The target is a YlxR domain-containing protein from Eubacteriales.

Target sequence: MKNKRIPLRKCIGCLEMKPKNELIRIVCTKDGIISLDETGKAHGRGSYICSSIECFDKAKKQKGFNRSFGKEIPNQVYDYLKSKLGNGETL

Starting binder: SEREREARRYLARAERLAELFLEVGAAQKYNDLMDIMESWAERAEELGAEEIEERIERIAERIQERVLRNLGEMEDVDPEIAEEYERIMFQQ

Co-folded model of the target and the binder:
Amino acid sequence: MKNKRIPLRKCIGCLEMKPKNELIRIVCTKDGIISLDETGKAHGRGSYICSSIECFDKAKKQKGFNRSFGKEIPNQVYDYLKSKLGNGETL
Amino acid sequence: SEREREARRYLARAERLAELFLEVGAAQKYNDLMDIMESWAERAEELGAEEIEERIERIAERIQERVLRNLGEMEDVDPEIAEEYERIMFQQ
């Protein structure tokens, strides 16, 4: 059997392929609830970004989340995400 | 069996989406494609169809490799194909 491979996703800020577990996943459920998906297994459509401030700003400026979900992301969610990135932690 | 038939439906969807994705070349759709492929592979595993699970994973691996080589920048796509891709992606 083959070895388990690290799944890659594309950051919607920088458009680089990164290991899924290094990216922040934001999920939009069928009910339209947008939340941070810390498990990577939440049901719904996911968007991914690097934990860097640069990629966060690019994704927000490009309206990448809005296009992916067909919805606006509440300012509180943006504020929360930026706060986590500003702490210098890498997810 | 009913379980086997269900698992094969997930495989058929994965094969068709992979084919359509290569024609669409939509990099922004890549993440959605990988998420649904993982879901279908997980479902096949739950149904006991390990061989089908492995085939879906191999399809996902091929797509990942092609995107990693930056092959997803094409935008000249047949609208009928793009429409079918969207229908399959969201047919749950």
């Amino acid at each position: 059997m083959k070895n388990k491979r690290i799944p890659l996703r594309k950051c919607i800020g920088c458009l680089e392929m990164k290991p899924k577990n290094e990216l922040i996943r934001i999920v939009c459920t069928k009910d339209g609830i947008i939340s941070l998906d810390e498990t990577g297994k939440a049901h719904g459509r996911g968007s991914y970004i690097c934990s860097s401030i640069e990629c966060f700003d690019k994704a927000k400026k490009q309206k990448g989340f809005n296009r992916s979900f067909g919805k606006e992301i509440p300012n509180q969610v943006y504020d929360y995400l930026k706060s986590k990135l500003g702490n210098g932690e890498t997810l | 069996s009913e379980r086997e038939r269900e698992a094969r439906r997930y495989l058929a969807r994965a094969e068709r989406l992979a084919e359509l994705f290569l024609e669409v070349g939509a990099a922004q759709k890549y993440n959605d494609l990988m998420d649904i492929m993982e879901s279908w592979a997980e479902r096949a595993e739950e149904l006991g169809a390990e061989e089908i699970e492995e085939r879906i994973e191999r399809i996902a691996e091929r797509i990942q490799e092609r995107v990693l080589r930056n092959l997803g920048e094409m935008e000249d796509v047949d609208p009928e194909i793009a429409e079918e891709y969207e229908r399959i992606m969201f047919q749950q």

Every structure and binding outcome here is a computed prediction, and none has been measured in the laboratory.

What happens with glutamate in place of Met34, in the binder's second helix? The mutant ranks far lower than the starting design, our baseline. Met34 rests against the target's Arg9, so an acid might seem a natural partner, yet the mutant cannot be placed reliably on the target. Perhaps another negative charge is unwelcome beside the binder's Asp35 and Glu38, which already pair with that arginine.

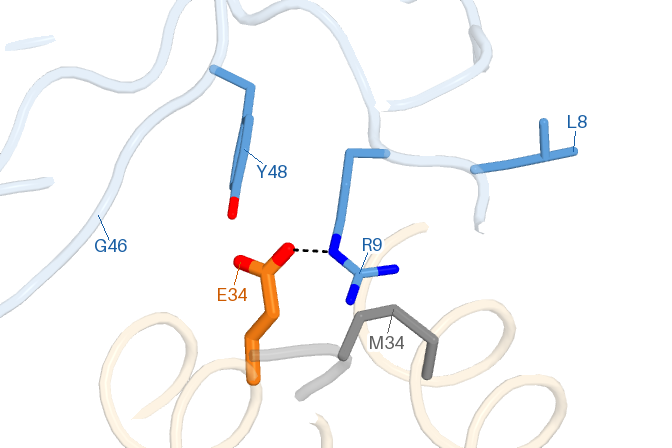
Glutamate (orange) in place of the binder's Met34 (gray), with target residues Leu8, Arg9, Gly46 and Tyr48 in blue. Only one of the repeated predictions is pictured each time, with dashes for its possible hydrogen bonds; the description keeps to bonds found in a majority of the models.

How about aspartate in place of Glu38, arginine in place of Glu65 and glutamine in place of Leu71? This mutant ranks higher and becomes the baseline. The shorter acid at 38 keeps a salt bridge to the target's Arg9 and trades Lys20 for Arg5. In the binder's third helix, position 65 gives up its bridge to Arg5, while Glu57 gains one and Gln64 hydrogen-bonds to the same arginine. Loop position 71 has no lasting contact before or after. The regrouping around Arg5 may help, but no single swap can take the credit.

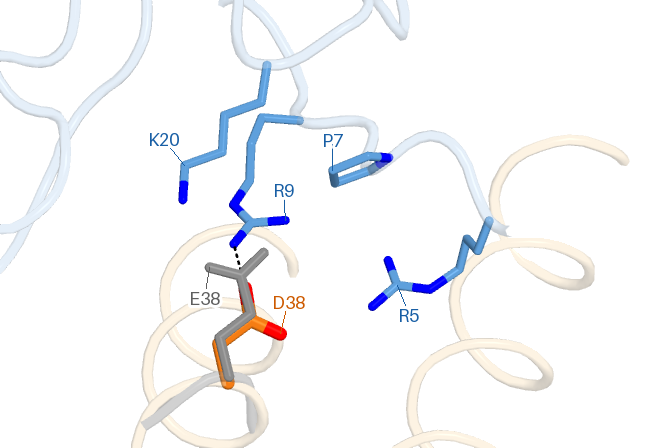
Aspartate in place of Glu38, with the target's Arg5, Pro7, Arg9 and Lys20.

What does a larger ring do in the fourth helix, with tryptophan in place of Phe90? The mutant ranks about level, so the baseline stays. Phenylalanine lies against the target's Arg45 and tryptophan finds no regular partner, which suggests that this contact contributes little.

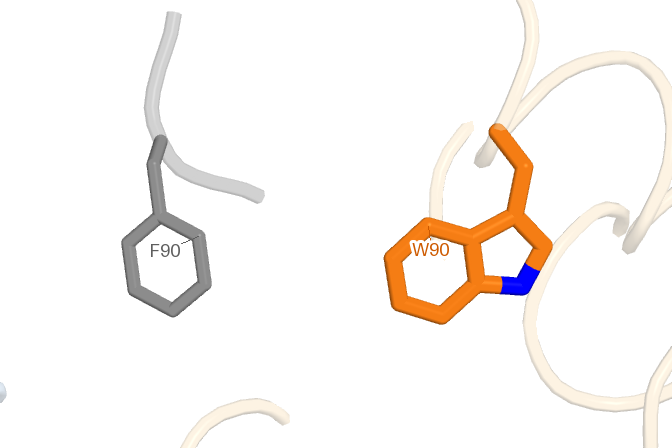
Tryptophan in place of Phe90, with the old binder laid onto the new pose.

Where do we land with threonine in place of Asp35, aspartate in place of Glu61 and tryptophan in place of Gln64? The result ranks far lower, with no dependable bound arrangement. In the baseline, Asp35 forms salt bridges to the target's Arg9 and Arg25 and a hydrogen bond to its Tyr48. Glu61 leans on target Arg5, while Gln64 hydrogen-bonds to that arginine and to the target backbone at Ile6 and Leu8. Threonine has no charge and tryptophan no side-chain amide, so either could undo this polar network.

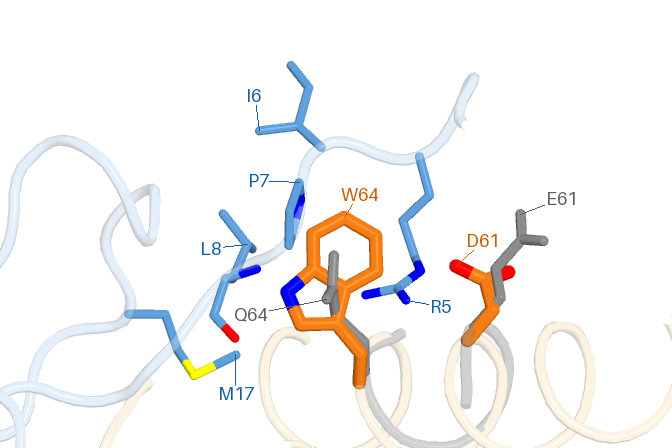
Tryptophan in place of Gln64 and aspartate in place of Glu61, laid onto the earlier pose near target Arg5, Ile6 and Leu8.

Does it matter if the fourth helix has phenylalanine in place of Tyr85? It does: the mutant ranks far higher and is the new baseline. Neither ring keeps a contact with the target, so the contacts do not explain the gain. Removing the hydroxyl may suit the binder's own packing.

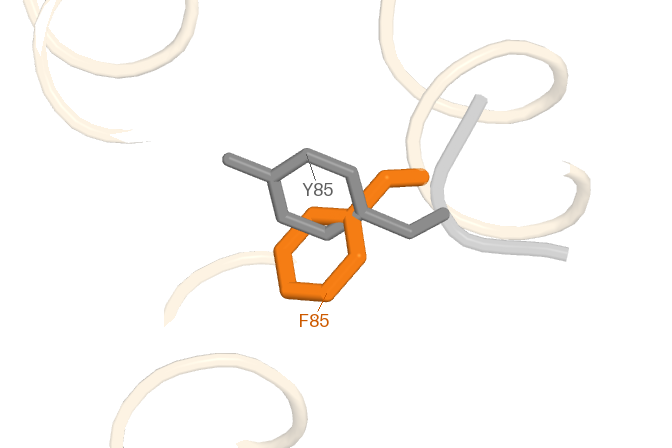
Phenylalanine in place of Tyr85, with no target residue near enough to draw.

What comes of valine in place of Asp35, asparagine in place of Glu53 and tyrosine in place of Gln64? This combination ranks far lower, and its position on the target is uncertain. The binder's Glu53 has no regular contact to lose. Suspicion therefore falls on 35, where valine cannot pair with the target's arginines, and on 64, where a bulky ring replaces the amide that bonds to the target backbone.

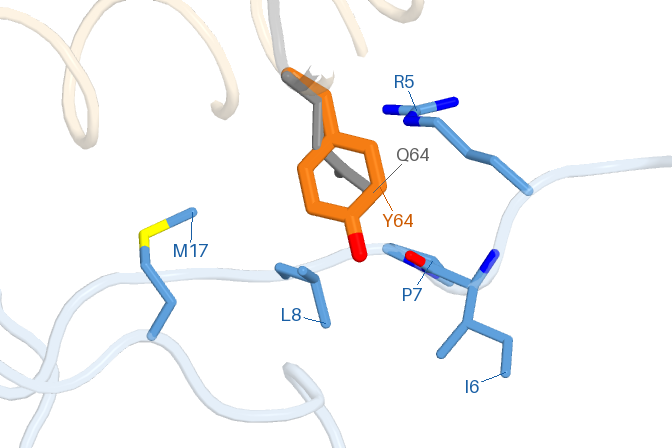
Tyrosine in place of Gln64, laid onto the earlier pose beside target Arg5, Ile6, Leu8 and Met17.

How does the fourth helix take phenylalanine in place of Glu86? The mutant ranks lower. In the current baseline, Glu86 forms a salt bridge with the target's Arg45. The ring lies against that arginine but offers no countercharge, and the binder's Asp32 also stops packing against it.

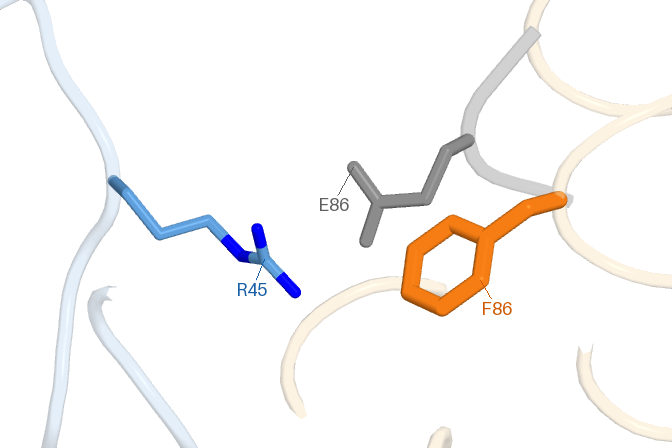
Phenylalanine in place of Glu86, beside the target's Arg45.

And serine in place of Met34? The ranking is much the same, and methionine stays. Serine still touches the target's Arg9 and hydrogen-bonds to it, although the binder's Tyr30 loses its packing against target Leu8 and Arg9. A long, greasy side chain thus seems dispensable here, and the earlier trouble probably comes from glutamate itself.

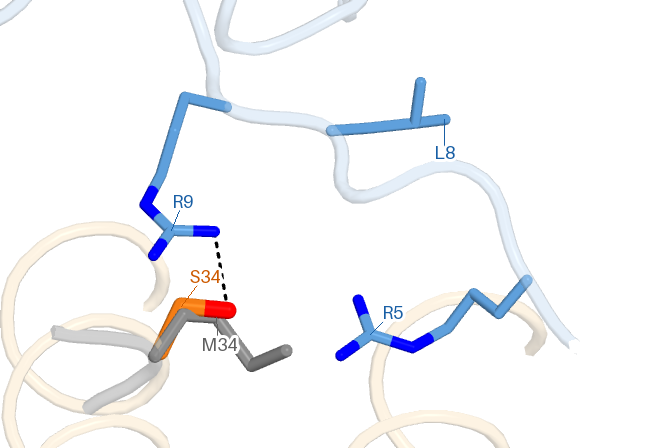
Serine in place of Met34, with the target's Arg5, Leu8 and Arg9.

What if we put glutamine in place of Glu86? This swap ranks lower. Glutamine has nearly the shape of glutamate but is neutral, and it lets go of the target's Arg45. The binder's Asn31 also loses its packing against target Lys10. Taken with the phenylalanine result, this points to charge as what matters at 86.

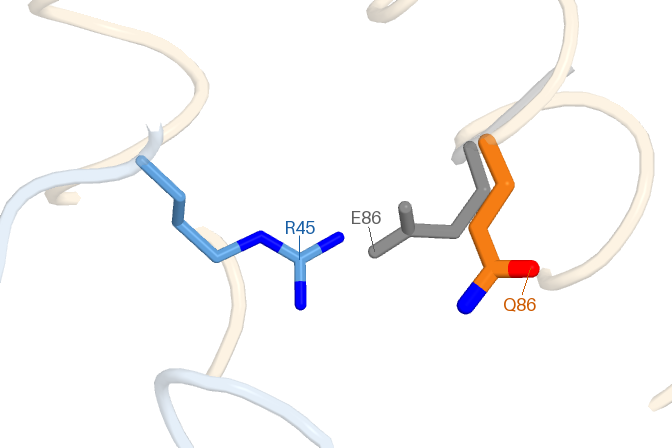
Glutamine in place of Glu86, shown with the target's Arg45.

How do serine in place of Gln71 and methionine in place of Glu86 fare together? They rank lower than the baseline. The loop residue merely exchanges a glancing touch on the target's Met17 for one on its Lys10. Methionine at 86 only grazes target Arg45, and the binder's Tyr30 loses packing against target Leu8. The missing salt bridge is again the likeliest cause.

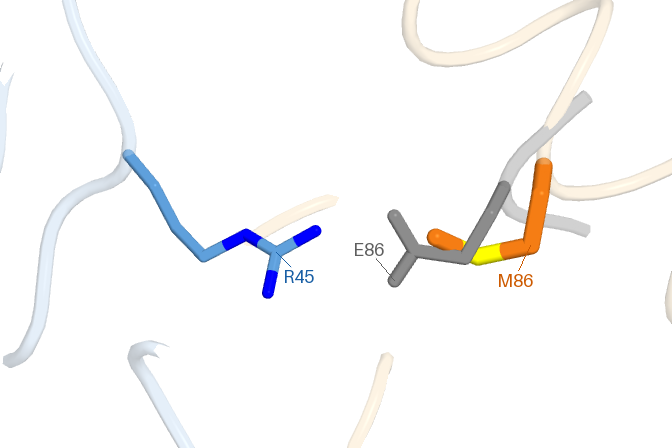
Methionine in place of Glu86, near the target's Arg45.

What would you expect from valine in place of Asn31, isoleucine in place of Glu53 and tyrosine in place of Val67? The mutant ranks far lower. Asn31, in the second helix, nestles among the target's Arg9, Lys10 and Tyr48 and hydrogen-bonds to the Lys10 backbone. Valine, with no polar side chain, retains only Tyr48, and the neighbouring binder Tyr30 loses packing too. Tyr67 stays against target Met17 and adds a hydrogen bond to Lys10, while 53 remains out of contact. Losing the asparagine plausibly outweighs that new bond.

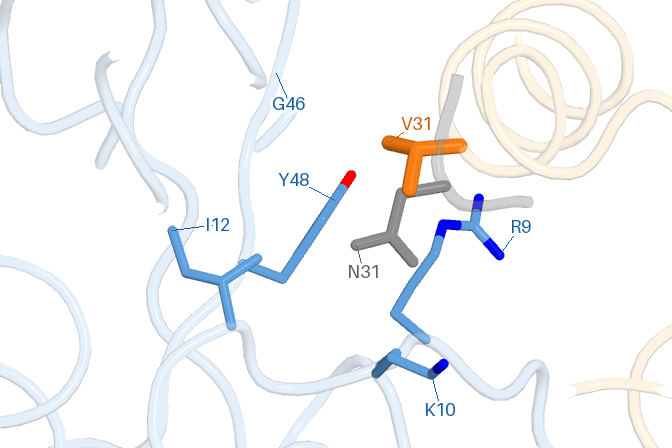
Valine in place of Asn31, with the target's Arg9, Lys10, Ile12 and Tyr48.

What about glutamate in place of Asp38 together with glutamate in place of Gln64? The pair ranks about even with the baseline and is not kept. Either acid at 38 bridges to the target's Arg9 and Lys20 in this comparison. Glu64 loses the backbone bond to target Ile6 but keeps the one to Leu8, and it forms a salt bridge with Arg5 as the binder's Glu57 loses its own. A polar side chain shaped like glutamine appears acceptable here.

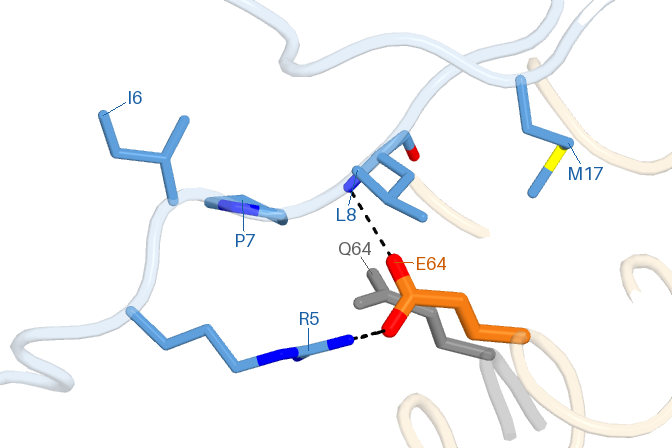
Glutamate in place of Gln64, with the target's Arg5, Ile6, Pro7 and Leu8.

What follows from leucine in place of Ala18, in the first helix, and proline in place of Glu75, in a loop? The mutant ranks higher, and both swaps enter the baseline. Neither position engages the target before or after, so contacts give no explanation. Leucine might fill space within the binder, or proline might stiffen the loop.

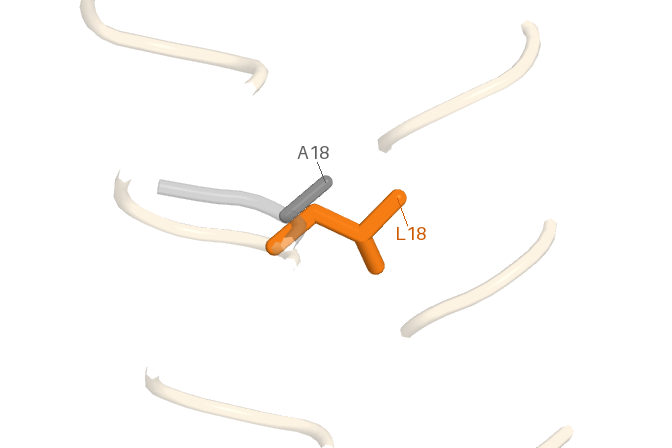
Leucine in place of Ala18, with no target residue close enough to show.

Does glutamate in place of Met74, next door in that loop, change anything? The ranking hardly moves, and the baseline stands. Glutamate makes a salt bridge to the target's Lys10 where methionine has no regular partner. A charge pair on a loop may gain little over contact with water.

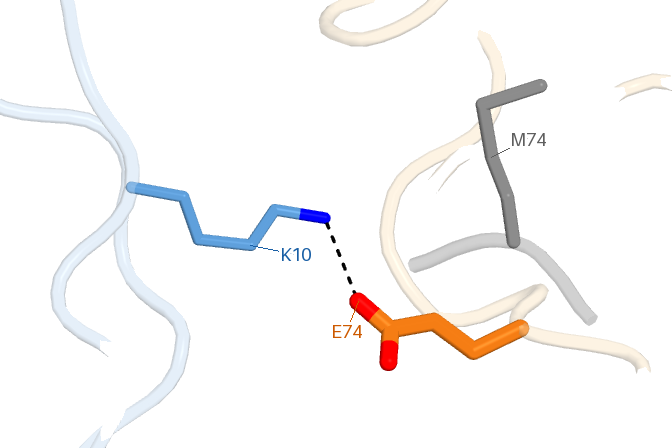
Glutamate in place of Met74, beside the target's Lys10.

How does the binder respond to tryptophan in place of Asp35, methionine in place of Ala60 and methionine in place of Gln64? It ranks far lower, and it shifts on the target. Trp35 abandons the target's Arg9 and Tyr48 to lie against Arg25, Lys41 and His43 and bond to the Gly40 backbone. Met64 touches target Leu8 without hydrogen bonding, and position 60 brushes Pro7 instead of Arg5. New salt bridges from the binder's Glu53 and Glu57 to target Lys4 apparently cannot replace the original network.

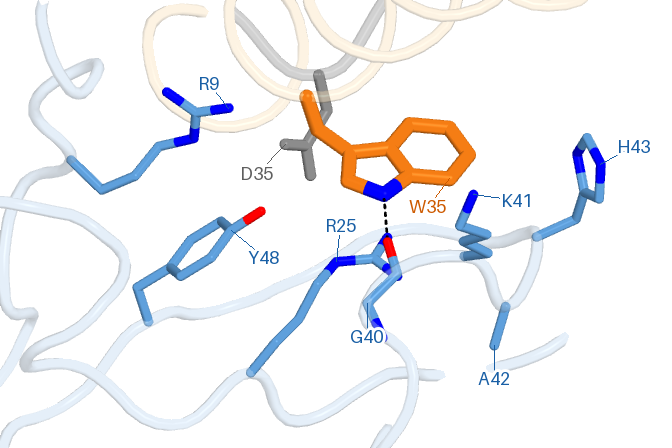
Tryptophan in place of Asp35, with the target's Arg9, Arg25, Gly40, Lys41, His43 and Tyr48.

What of tryptophan in place of Glu42, methionine in place of Gln64 and arginine in place of Gly72? This mutant also ranks far lower. Trp42, in the second helix, makes fuller contact with the target's Lys41, and loop position 72 stays clear of the target. Met64 again keeps its packing against target Leu8 but none of glutamine's hydrogen bonds. With the binder's Asp35 intact this time, the case for Gln64 grows, though the other swaps may contribute.

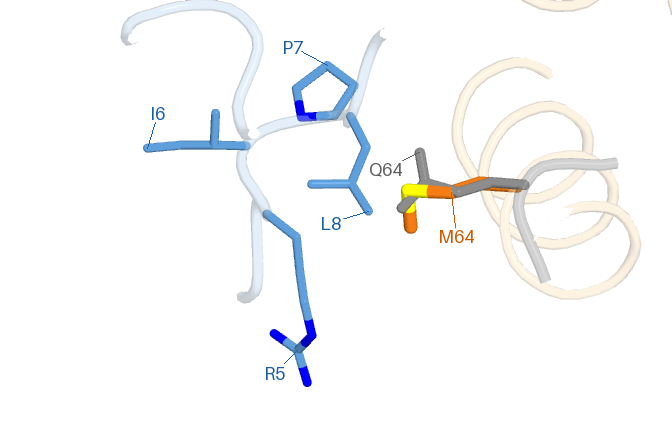
Methionine in place of Gln64, with the target's Arg5, Ile6, Pro7 and Leu8.

Where does leucine in place of Ala60, in the third helix, leave us? At about the same rank, so alanine stays. Leucine settles against the target's Arg5, which alanine only skims, but the binder's Asp38 loses its bridge to target Lys20. The effects may cancel.

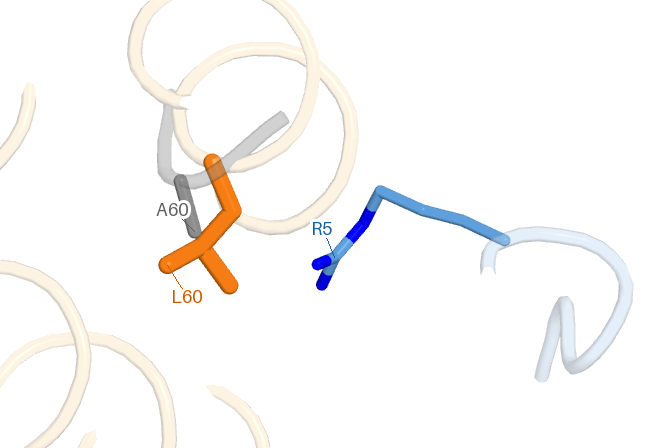
Leucine in place of Ala60, beside the target's Arg5.

And what does phenylalanine in place of Lys29 do, in the loop before the second helix? The mutant ranks higher and becomes the baseline. Lysine has no lasting contact, and the ring only brushes the target's Arg45, which hardly explains the gain. Removing a positive charge near such a basic surface may be part of it.

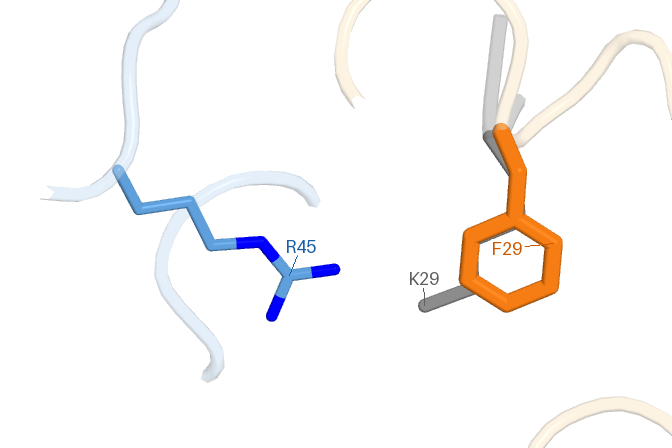
Phenylalanine in place of Lys29, near the target's Arg45.

That mutant is the best design overall. It carries Leu18, Phe29, Asp38, Arg65, Gln71, Pro75 and Phe85, ranks far higher than the start, and has a confidently predicted interface.

Final binder: SEREREARRYLARAERLLELFLEVGAAQFYNDLMDIMDSWAERAEELGAEEIEERIERIAERIQRRVLRNQGEMPDVDPEIAEEFERIMFQQ

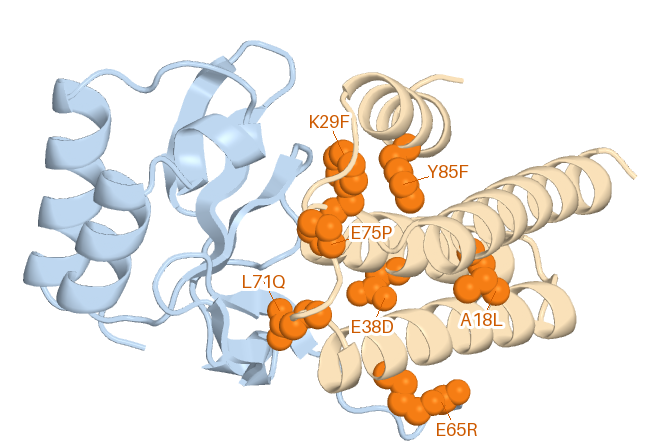
The whole final complex, with the target pale blue, the binder pale orange and side chains that differ from the start as orange spheres.

So what does this target want from a binder? The predictions favor well-placed acids facing its basic residues: Asp35 against target Arg9, Arg25 and Tyr48, either acid at 38 near target Arg9, and Asp32 and Glu86 against target Arg45. They also favor polar side chains that reach the target backbone, with Asn31 bonding to Lys10 and Gln64, or perhaps glutamate there, to Leu8. The evidence for 86 includes single swaps, whereas that for 31, 35, 38 and 64 comes only from combinations. Alongside these, the binder's Tyr30, Val67 and Leu68 cover the target's hydrophobic patch at Leu8 and Met17, and phenylalanine is favored at 85 and 29 despite little or no contact.

The predictions argue against a neutral residue at 35 or 86, a hydrophobic or aromatic one at 64, glutamate at 34 and probably valine at 31. Extra contacts from 60 or 74 bring no clear benefit, so the better prospect for predicted binding is to preserve the central polar network and explore the binder around it.